The starting design is an antibody Fv modelled against the replication restart protein PriB.

Target sequence: MNTLELSARVLECGAMRHTPAGLPALELLLVHESEVVEAGHPRRVELTISAVALGDLALLLADTPLGTEMQVQGFLAPARKDSVKVKLHLQQARRIAGSMGRDPLVG

Starting design: VH: QVQLVESGPGRVKPSQTLSLTCTVSGDSSSSDIIGWNWIRQPAGKELEWIGRIVDDGFKSYNPSLKSRVTISVDRSKNEFSLTLNSVTAADTAVYFCGRSSEYIPLAYWGQGTLVTVSS VL: AIQMTQSPSTLSASVGDRVTITCRASQDIDSSLAWYQQKPGKAPKLLIYDATKLQSGVPTRFSGSGSGTEFTLTISSLQPDDFASYYCQQYYRGYTFGRGTKVEIK

Here is the predicted structure of the unmutated complex.
């Protein structure tokens, strides 16, 4: 099983490109912040992760304003074949209620 | 093994419509997402991508040809087609059909068909 | 559209020579670059995709390198079958081909 769910905020949204077959592809940079308990101790988690959306989801997300908060679901795959660097392949994305538009303070 | 064959008239009069068909044979049951492309090459000149239709229905056209081009697919016949309107002598070229896939661009090409635009 | 600048346009070489062909993209295309070989009267044949990956059935004397905006096709020891035209192609957004390099007998 290779499934990741993450609350995140859009930091960067690339220009639309295509896969070799010709599907729309959209590159995103996502930021996540949370607080978790690890080994009995609270810890703050901040991470930035590269993501990609393909096909209809890429088209749906193309106009997403920077700073938009989302709940995303997808899977991890190498950024390129045999790379240890990973990319989150988005399968679902939903805006979190009340989040809007660009926020210059975030980015 | 996938094979592609172009068919259509070898000669088209100026201002008329060029129509070509690519017939696809071989196993197409792959789980890959497939792109169906048209490419042309005038004699002694560079290759020019005309456009593509993806299995999911997404179409992309070369901006320089977009106003005159239509690409369509007939899955019941394993064919895809090119229509190029209002042709001129500048449209004289060898026309190729080509197949792209999820990870690899044009791995399969037809042999090409010469189309001459002349009176 | 993404422009591809290919050089040289013509290259004279002898069997056994090391041949190098360069292609530059007008913007960063990551590794979305392919190389094709074309002989007169025939369709192009895919040699390299993803900038460096050899297509099945292509001899190992062919290799590709580069990423971003600058790419190279190398033939390590030219064989008689390698006298042909070579094209680079970006597939980052739409398709754009280079103008080609003709490799001729010296």
């Amino acid at each position: 099983m290779n499934t990741l769910e993450l609350s995140a905020r859009v930091l960067e949204c690339g220009a639309m490109r295509h896969t070799p077959a010709g599907l729309p592809a959209l590159e995103l940079l996502l930021v996540h912040e949370s607080e978790v308990v690890e080994a009995g101790h609270p810890r703050r988690v901040e991470l930035t992760i590269s993501a990609v959306a393909l096909g209809d989801l890429a088209l749906l997300l193309a106009d997403t304003p920077l700073g938009t908060e989302m709940q995303v679901q997808g899977f991890l795959a190498p950024a390129r074949k045999d790379s240890v660097k990973v990319k989150l392949h988005l399968q679902q994305a939903r805006r979190i209620a009340g989040s809007m538009g660009r926020d210059p303070l975030v980015g | 093994q996938v094979q592609l064959v172009e068919s259509g008239p070898g000669r088209v009069k100026p201002s008329q419509t060029l129509s070509l068909t690519c017939t696809v044979s071989g196993d197409s049951s792959s789980s890959d997402i497939i792109g169906w492309n048209w490419i042309r090459q005038p004699a002694g000149k560079e290759l020019e991508w005309i456009g593509r239709i993806v299995d999911d229905g997404f179409k992309s056209y070369n901006p320089s040809l977009k106003s005159r081009v239509t690409i369509s697919v007939d899955r019941s016949k394993n064919e895809f087609s090119l229509t190029l309107n209002s042709v001129t002598a500048a449209d004289t070229a060898v026309y190729f059909c080509g197949r792209s896939s999820e990870y690899i661009p044009l791995a399969y090409w037809g042999q090409g068909t010469l189309v001459t635009v002349s009176s | 559209a993404i422009q591809m600048t290919q050089s040289p346009s013509t290259l004279s070489a002898s069997v056994g020579d090391r041949v190098t062909i360069t292609c530059r993209a007008s913007q960063d295309i990551d590794s979305s670059l392919a190389w094709y070989q074309q002989k007169p009267g025939k369709a192009p044949k895919l040699l390299i995709y993803d900038a460096t990956k050899l297509q099945s059935g292509v001899p190992t004397r062919f290799s590709g390198s580069g990423s971003g905006t600058e790419f190279t096709l190398t033939i390590s020891s030219l064989q008689p079958d390698d006298f042909a035209s070579y094209y680079c192609q970006q597939y980052y957004r739409g398709y754009t081909f280079g103008r080609g390099t003709k490799v001729e007998i010296k």

Binder residues carry H: or L: for the heavy or light chain and are numbered sequentially along each; target residues have no prefix. The Fv sits over the target's Arg17 to Pro24, two strand segments joined by a turn. CDR-L3 holds Arg17, His18 and Pro20, CDR-H3 hydrogen-bonds to Ala21, and CDR-H2 covers Gly22 to Pro24, reaching a nearby helix. Every structure and binding outcome here is computed, and none is measured.

Each step edits the parent, the best design so far.

Problem: What does H:Ile33Tyr/H:Ser100Asp do to the starting design?

Solution: It is predicted to be severely damaging. H:Ile33 lay against Leu23 and H:Ser100 hydrogen-bonded to the Ala21 backbone, but the variant cannot be placed reliably. Added bulk or added charge could be responsible.

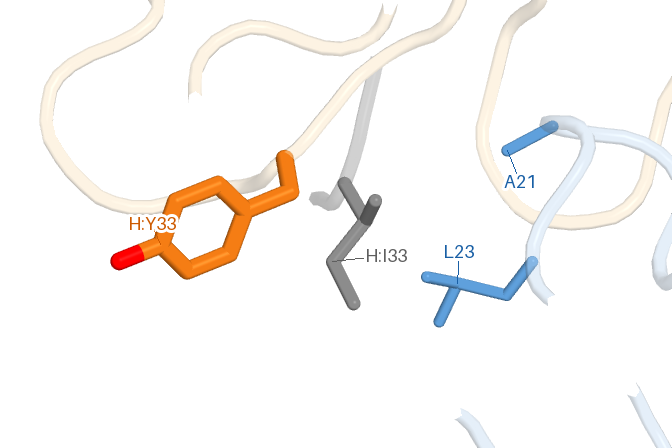
H:Ile33Tyr overlaid on the parent's pose near Ala21 and Leu23, with the old side chain gray, the new one orange and target residues blue. In every panel, a dashed line is a polar contact in that particular model; the description keeps to bonds found in a majority of the models.

Problem: How does H:Asp56Gln fare in CDR-H2?

Solution: It gives a better predicted binder and becomes the parent. Either side chain only grazes Leu23. Elsewhere, H:Arg52 gains contact with Ala21 and H:Ser100 loses its bond there. A neutral amide may suit a leucine neighbour better than a charge, though the contacts offer little explanation.

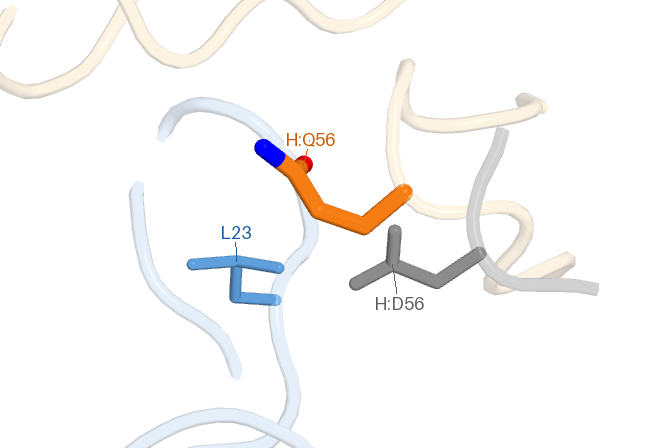
H:Asp56Gln beside Leu23.

Problem: What follows from H:Gly35Ile/L:Tyr91Phe?

Solution: The variant is a far poorer predicted binder. H:Gly35 lay just within reach of Ala21 and L:Tyr91 rested on Pro20; now no dependable binding arrangement emerges. Isoleucine may crowd the turn, but the lost hydroxyl could also matter.

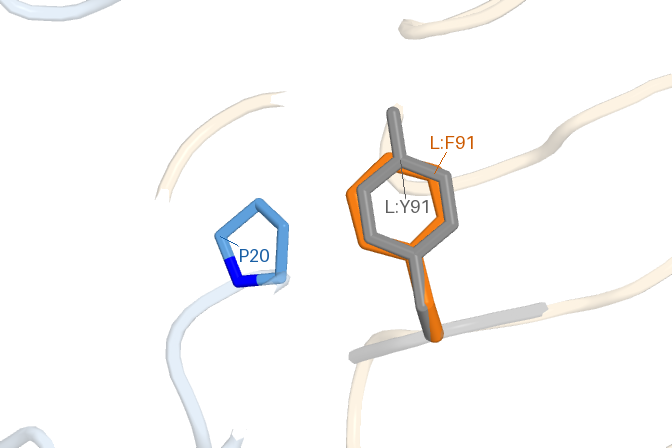
L:Tyr91Phe overlaid on the parent's pose near Pro20.

Problem: What happens with H:Arg52Tyr/H:Ser60Asp?

Solution: The pair is predicted to be advantageous and is carried forward. Arginine lay against Ala21 and Gly22; tyrosine keeps Gly22 and hydrogen-bonds to His18. H:Asp60 also presses against His18, which serine only brushed. H:Pro105 gains Pro20, while H:Ile33 and H:Ser100 lose contacts with the turn. Engaging the polar histidine ring plausibly helps, though neither edit can be credited alone.

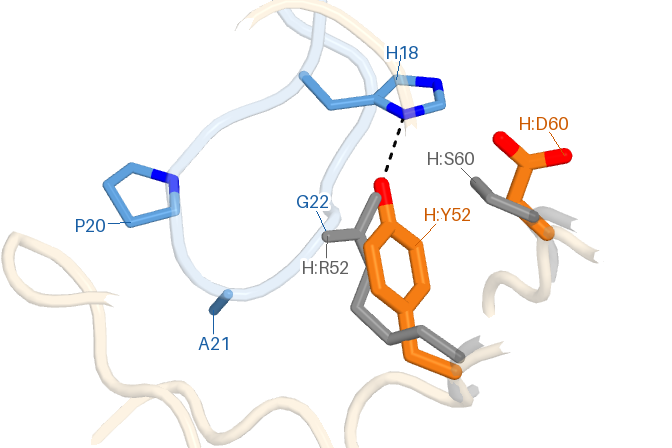
H:Arg52Tyr/H:Ser60Asp with His18, Pro20, Ala21 and Gly22.

Problem: How does the new parent respond to H:Ile34Asp/L:Tyr92Gly?

Solution: Predicted binding falls sharply. Glycine keeps the backbone bonding to His18 but has no ring to lay against Arg17, and the H:Tyr52 and H:Asp60 contacts with His18 disappear. H:34 remains marginal to Ala21, although a charge there might unsettle CDR-H1.

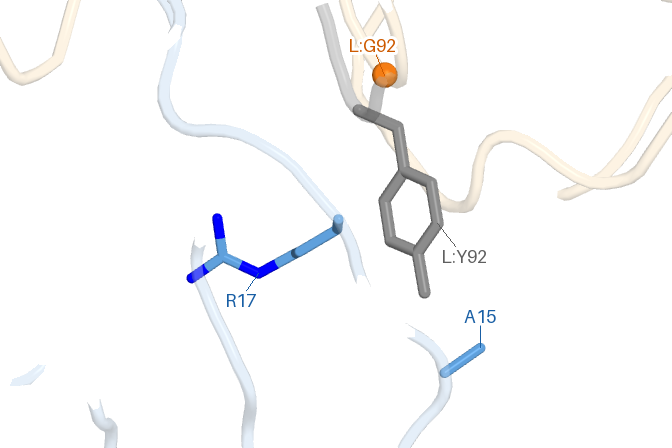
L:Tyr92Gly near Ala15 and Arg17.

Problem: What is the effect of H:Ser101Gly/L:Tyr49Phe?

Solution: Both edits together are predicted to be tolerated, without displacing the parent. H:101 bonds to Ala21 through its backbone, which glycine can still do. Framework residue L:49 gives up only a faint contact with Lys81.

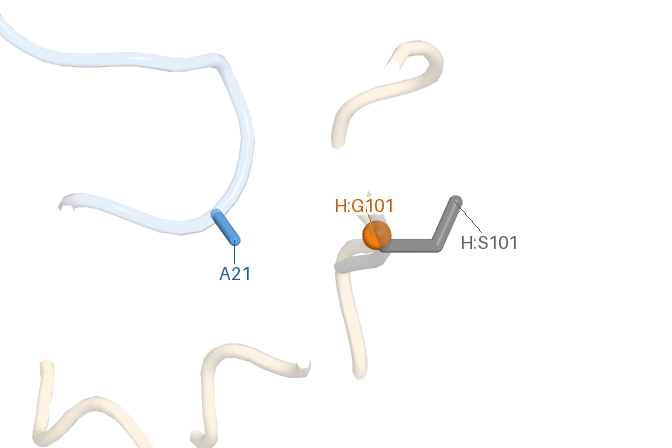
H:Ser101Gly beside Ala21.

Problem: What does L:Ser31Asn do in CDR-L1?

Solution: Predicted binding is essentially unchanged, so the parent stays. Both small polar residues merely skim Arg80, suggesting that little depends on the difference.

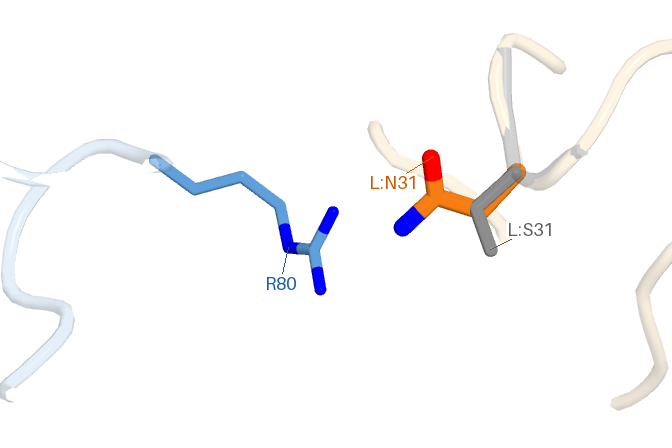
L:Ser31Asn near Arg80.

Problem: What comes of H:Ile104Phe/L:Asp30Asn?

Solution: This combination is predicted to be highly damaging. Neutral asparagine loses the L:Asp30 salt bridge to Arg80, and phenylalanine, like isoleucine, hardly reaches Pro20 or Lys81. CDR-H2 also loses its His18 contacts and that of H:Val54 with Leu23, so the larger ring may be shifting the fit.

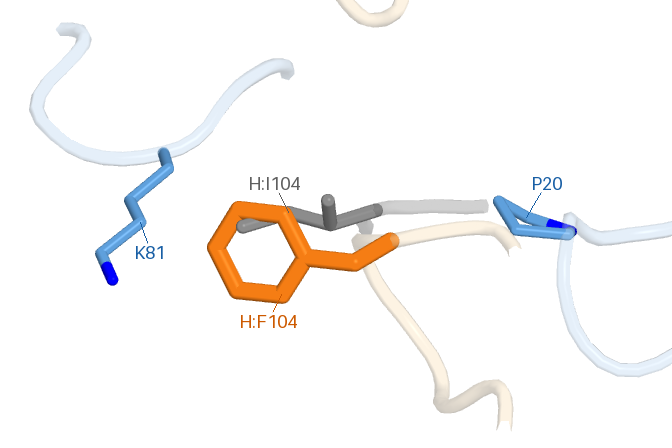
H:Ile104Phe near Pro20 and Lys81.

Problem: How does H:Phe58Val/L:Arg93Lys compare with the parent?

Solution: It is a much poorer predicted binder. Phenylalanine spanned Leu23, Pro24, Gly55 and Asp56, whereas valine retains only Pro24. Lysine drops the arginine's hydrogen bond to the Met16 backbone, and CDR-H2 releases His18. Lost hydrophobic coverage is a likely contributor.

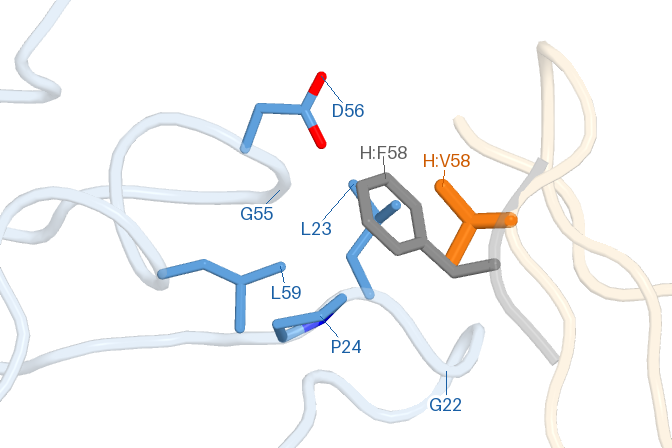
H:Phe58Val with Leu23, Pro24, Gly55, Asp56 and Leu59.

Problem: Where does H:Tyr103Trp/L:Arg93Asp lead?

Solution: The edits are predicted to be damaging. Tryptophan adds Ala79 to the tyrosine's contacts with Arg80 and Lys81, while aspartate trades the Met16 bond for contact with His18. H:Tyr52 and H:Asp60 both leave His18, a loss the broader ring apparently does not offset.

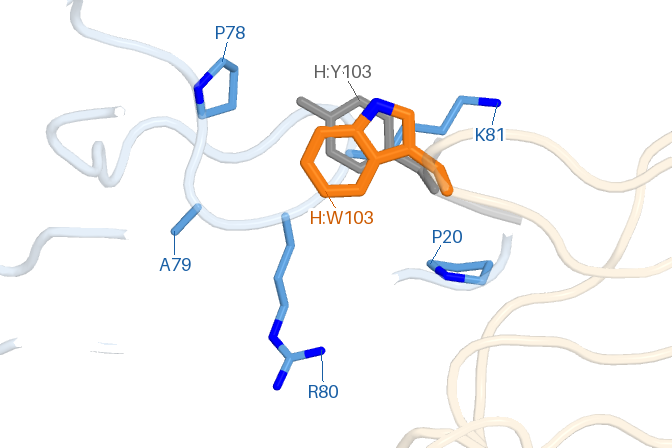
H:Tyr103Trp with Ala79, Arg80 and Lys81.

Problem: What about L:Asp50Thr/L:Arg93Tyr?

Solution: The prediction is about level, and the parent is kept. L:Asp50 and L:Asp30 both lose their salt bridges to Arg80. Tyrosine gives up the Met16 bond but lies along Met16, Arg17 and His18, which may compensate.

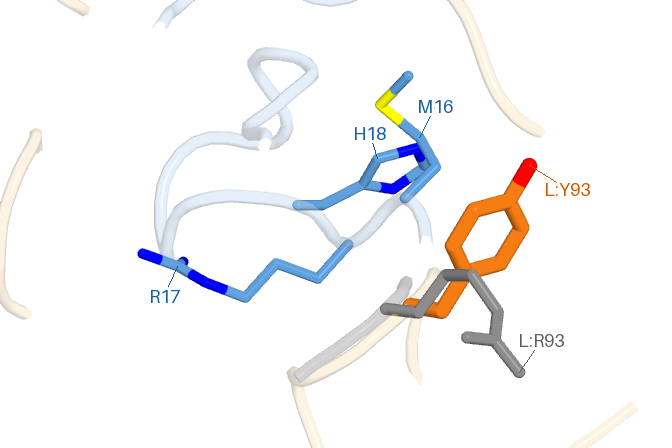
L:Arg93Tyr along Met16, Arg17 and His18.

Problem: What does H:Ser100Asp do by itself?

Solution: It is predicted to be severely damaging. In this parent serine only brushes Pro20 and Ala21, yet aspartate leaves no trustworthy model of the complex. A carboxylate probably fits badly against this nonpolar turn, which could also account for the first step.

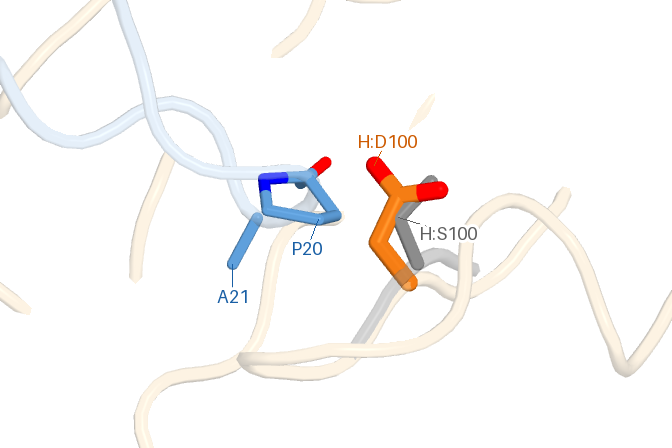
H:Ser100Asp near Pro20 and Ala21.

Problem: How does H:Tyr103Asp/L:Tyr95Arg turn out?

Solution: The pair is predicted to be tolerated and is not adopted. H:103 leaves Arg80 and Lys81, just reaching Pro20. Arginine preserves the tyrosine's bond to the Pro20 backbone and adds Thr19. CDR-H2 lets go of His18, but H:Tyr52 now bonds to the Gly22 backbone and H:Ser100 to that of Pro20, perhaps balancing the loss.

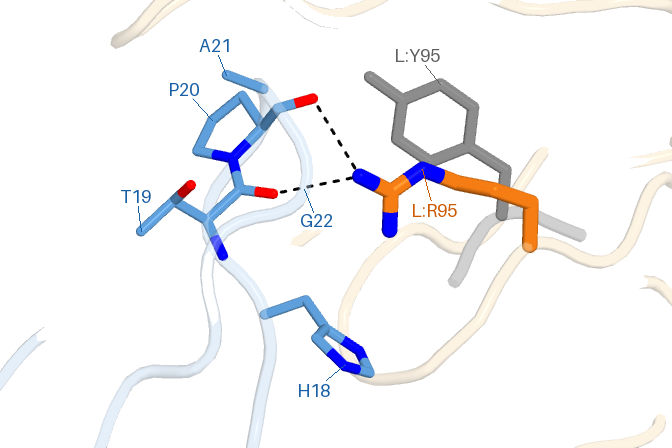
L:Tyr95Arg with the His18 to Gly22 stretch.

Problem: What results from L:Gly94Tyr in CDR-L3?

Solution: A poorer predicted binder results. The backbone bond to His18 survives and the new ring leans on that histidine, but H:Tyr52 and H:Asp60 lose their hold on it. Glycine seems to leave room for these heavy-chain partners.

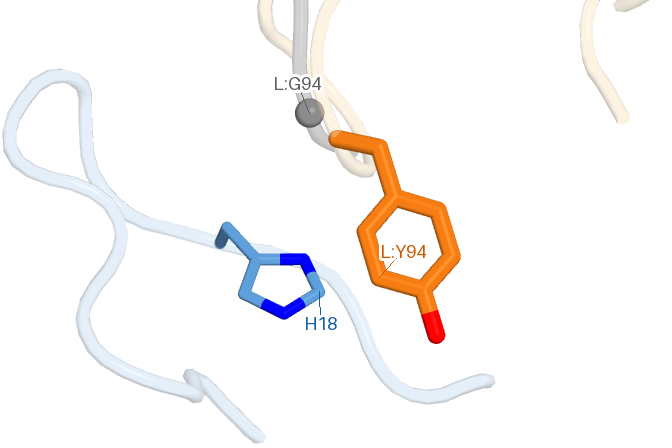
L:Gly94Tyr beside His18.

Problem: What is the outcome of H:Phe58Ser/H:Ser101Phe?

Solution: Predicted binding is far weaker. Serine only skims Leu23 and Pro24, abandoning Gly55 and Asp56, and CDR-H2 again loses His18. H:Phe101 keeps the backbone bond to Ala21. Together with the valine variant, this suggests H:58 needs a large side chain, though neither edit is tested alone.

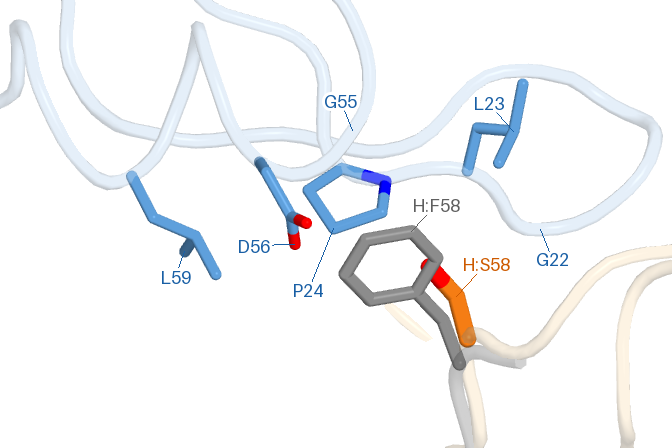
H:Phe58Ser with Leu23, Pro24, Gly55, Asp56 and Leu59.

Problem: How does H:Ser101Asp/H:Tyr103Glu perform?

Solution: It is predicted to be advantageous and becomes the parent. H:Asp101 retains the Ala21 backbone bond, while H:103 exchanges Arg80 and Lys81 for a slight touch on Pro20. The unedited H:Glu102 now nestles against Thr19 and hydrogen-bonds to it, although H:Pro105 leaves Pro20 and L:Asp30 loses its salt bridge. A resettled CDR-H3 may explain the gain, which cannot be assigned to either edit.

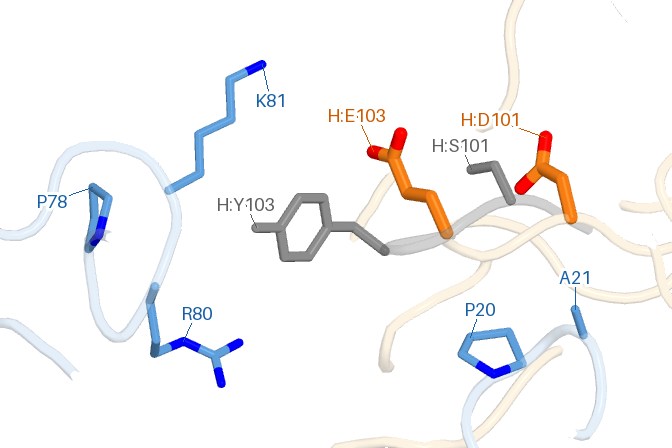
H:Ser101Asp/H:Tyr103Glu with Pro20, Ala21, Arg80 and Lys81.

The best design carries H:Arg52Tyr/H:Asp56Gln/H:Ser60Asp/H:Ser101Asp/H:Tyr103Glu. It is a far better predicted binder than the start, with a confidently modelled interface.

Final design: VH: QVQLVESGPGRVKPSQTLSLTCTVSGDSSSSDIIGWNWIRQPAGKELEWIGYIVDQGFKDYNPSLKSRVTISVDRSKNEFSLTLNSVTAADTAVYFCGRSDEEIPLAYWGQGTLVTVSS VL: AIQMTQSPSTLSASVGDRVTITCRASQDIDSSLAWYQQKPGKAPKLLIYDATKLQSGVPTRFSGSGSGTEFTLTISSLQPDDFASYYCQQYYRGYTFGRGTKVEIK

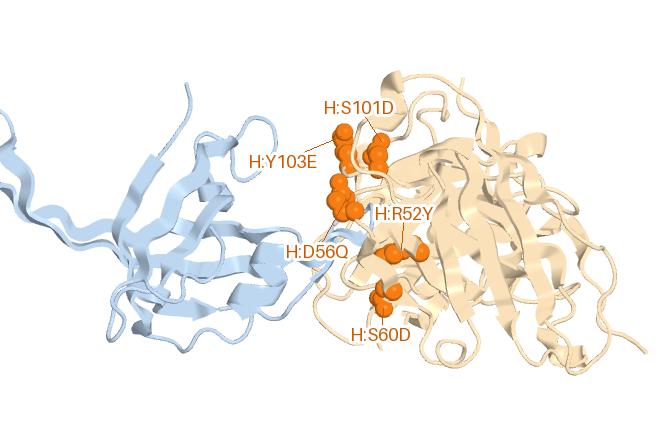
The final complex, with the target pale blue, the binder pale orange and side chains that differ from the start as orange spheres.

The predictions favor a binder that surrounds the target's Met16 to Pro24 stretch. His18 takes polar partners at H:Tyr52 and H:Asp60, plus backbone bonds from L:Tyr92 and L:Gly94. Aromatic rings suit Arg17 (L:Tyr92), Pro20 (L:Tyr91) and the patch from Leu23 and Pro24 to Leu59 (H:Phe58, alongside H:Val54). The turn is held by hydrogen bonds: H:Glu102 to Thr19, tyrosine or arginine at L:95 to the Pro20 backbone, and the H:101 backbone to Ala21. Acidic residues at H:101 and H:103 are favored together, while salt bridges to Arg80 appear replaceable.

The clearest things to avoid are aspartate at H:100 and a bulky ring at L:94. On evidence from paired edits only, the predictions also disfavor shrinking H:Phe58 or L:Tyr92 and enlarging H:Gly35 or H:Ile104.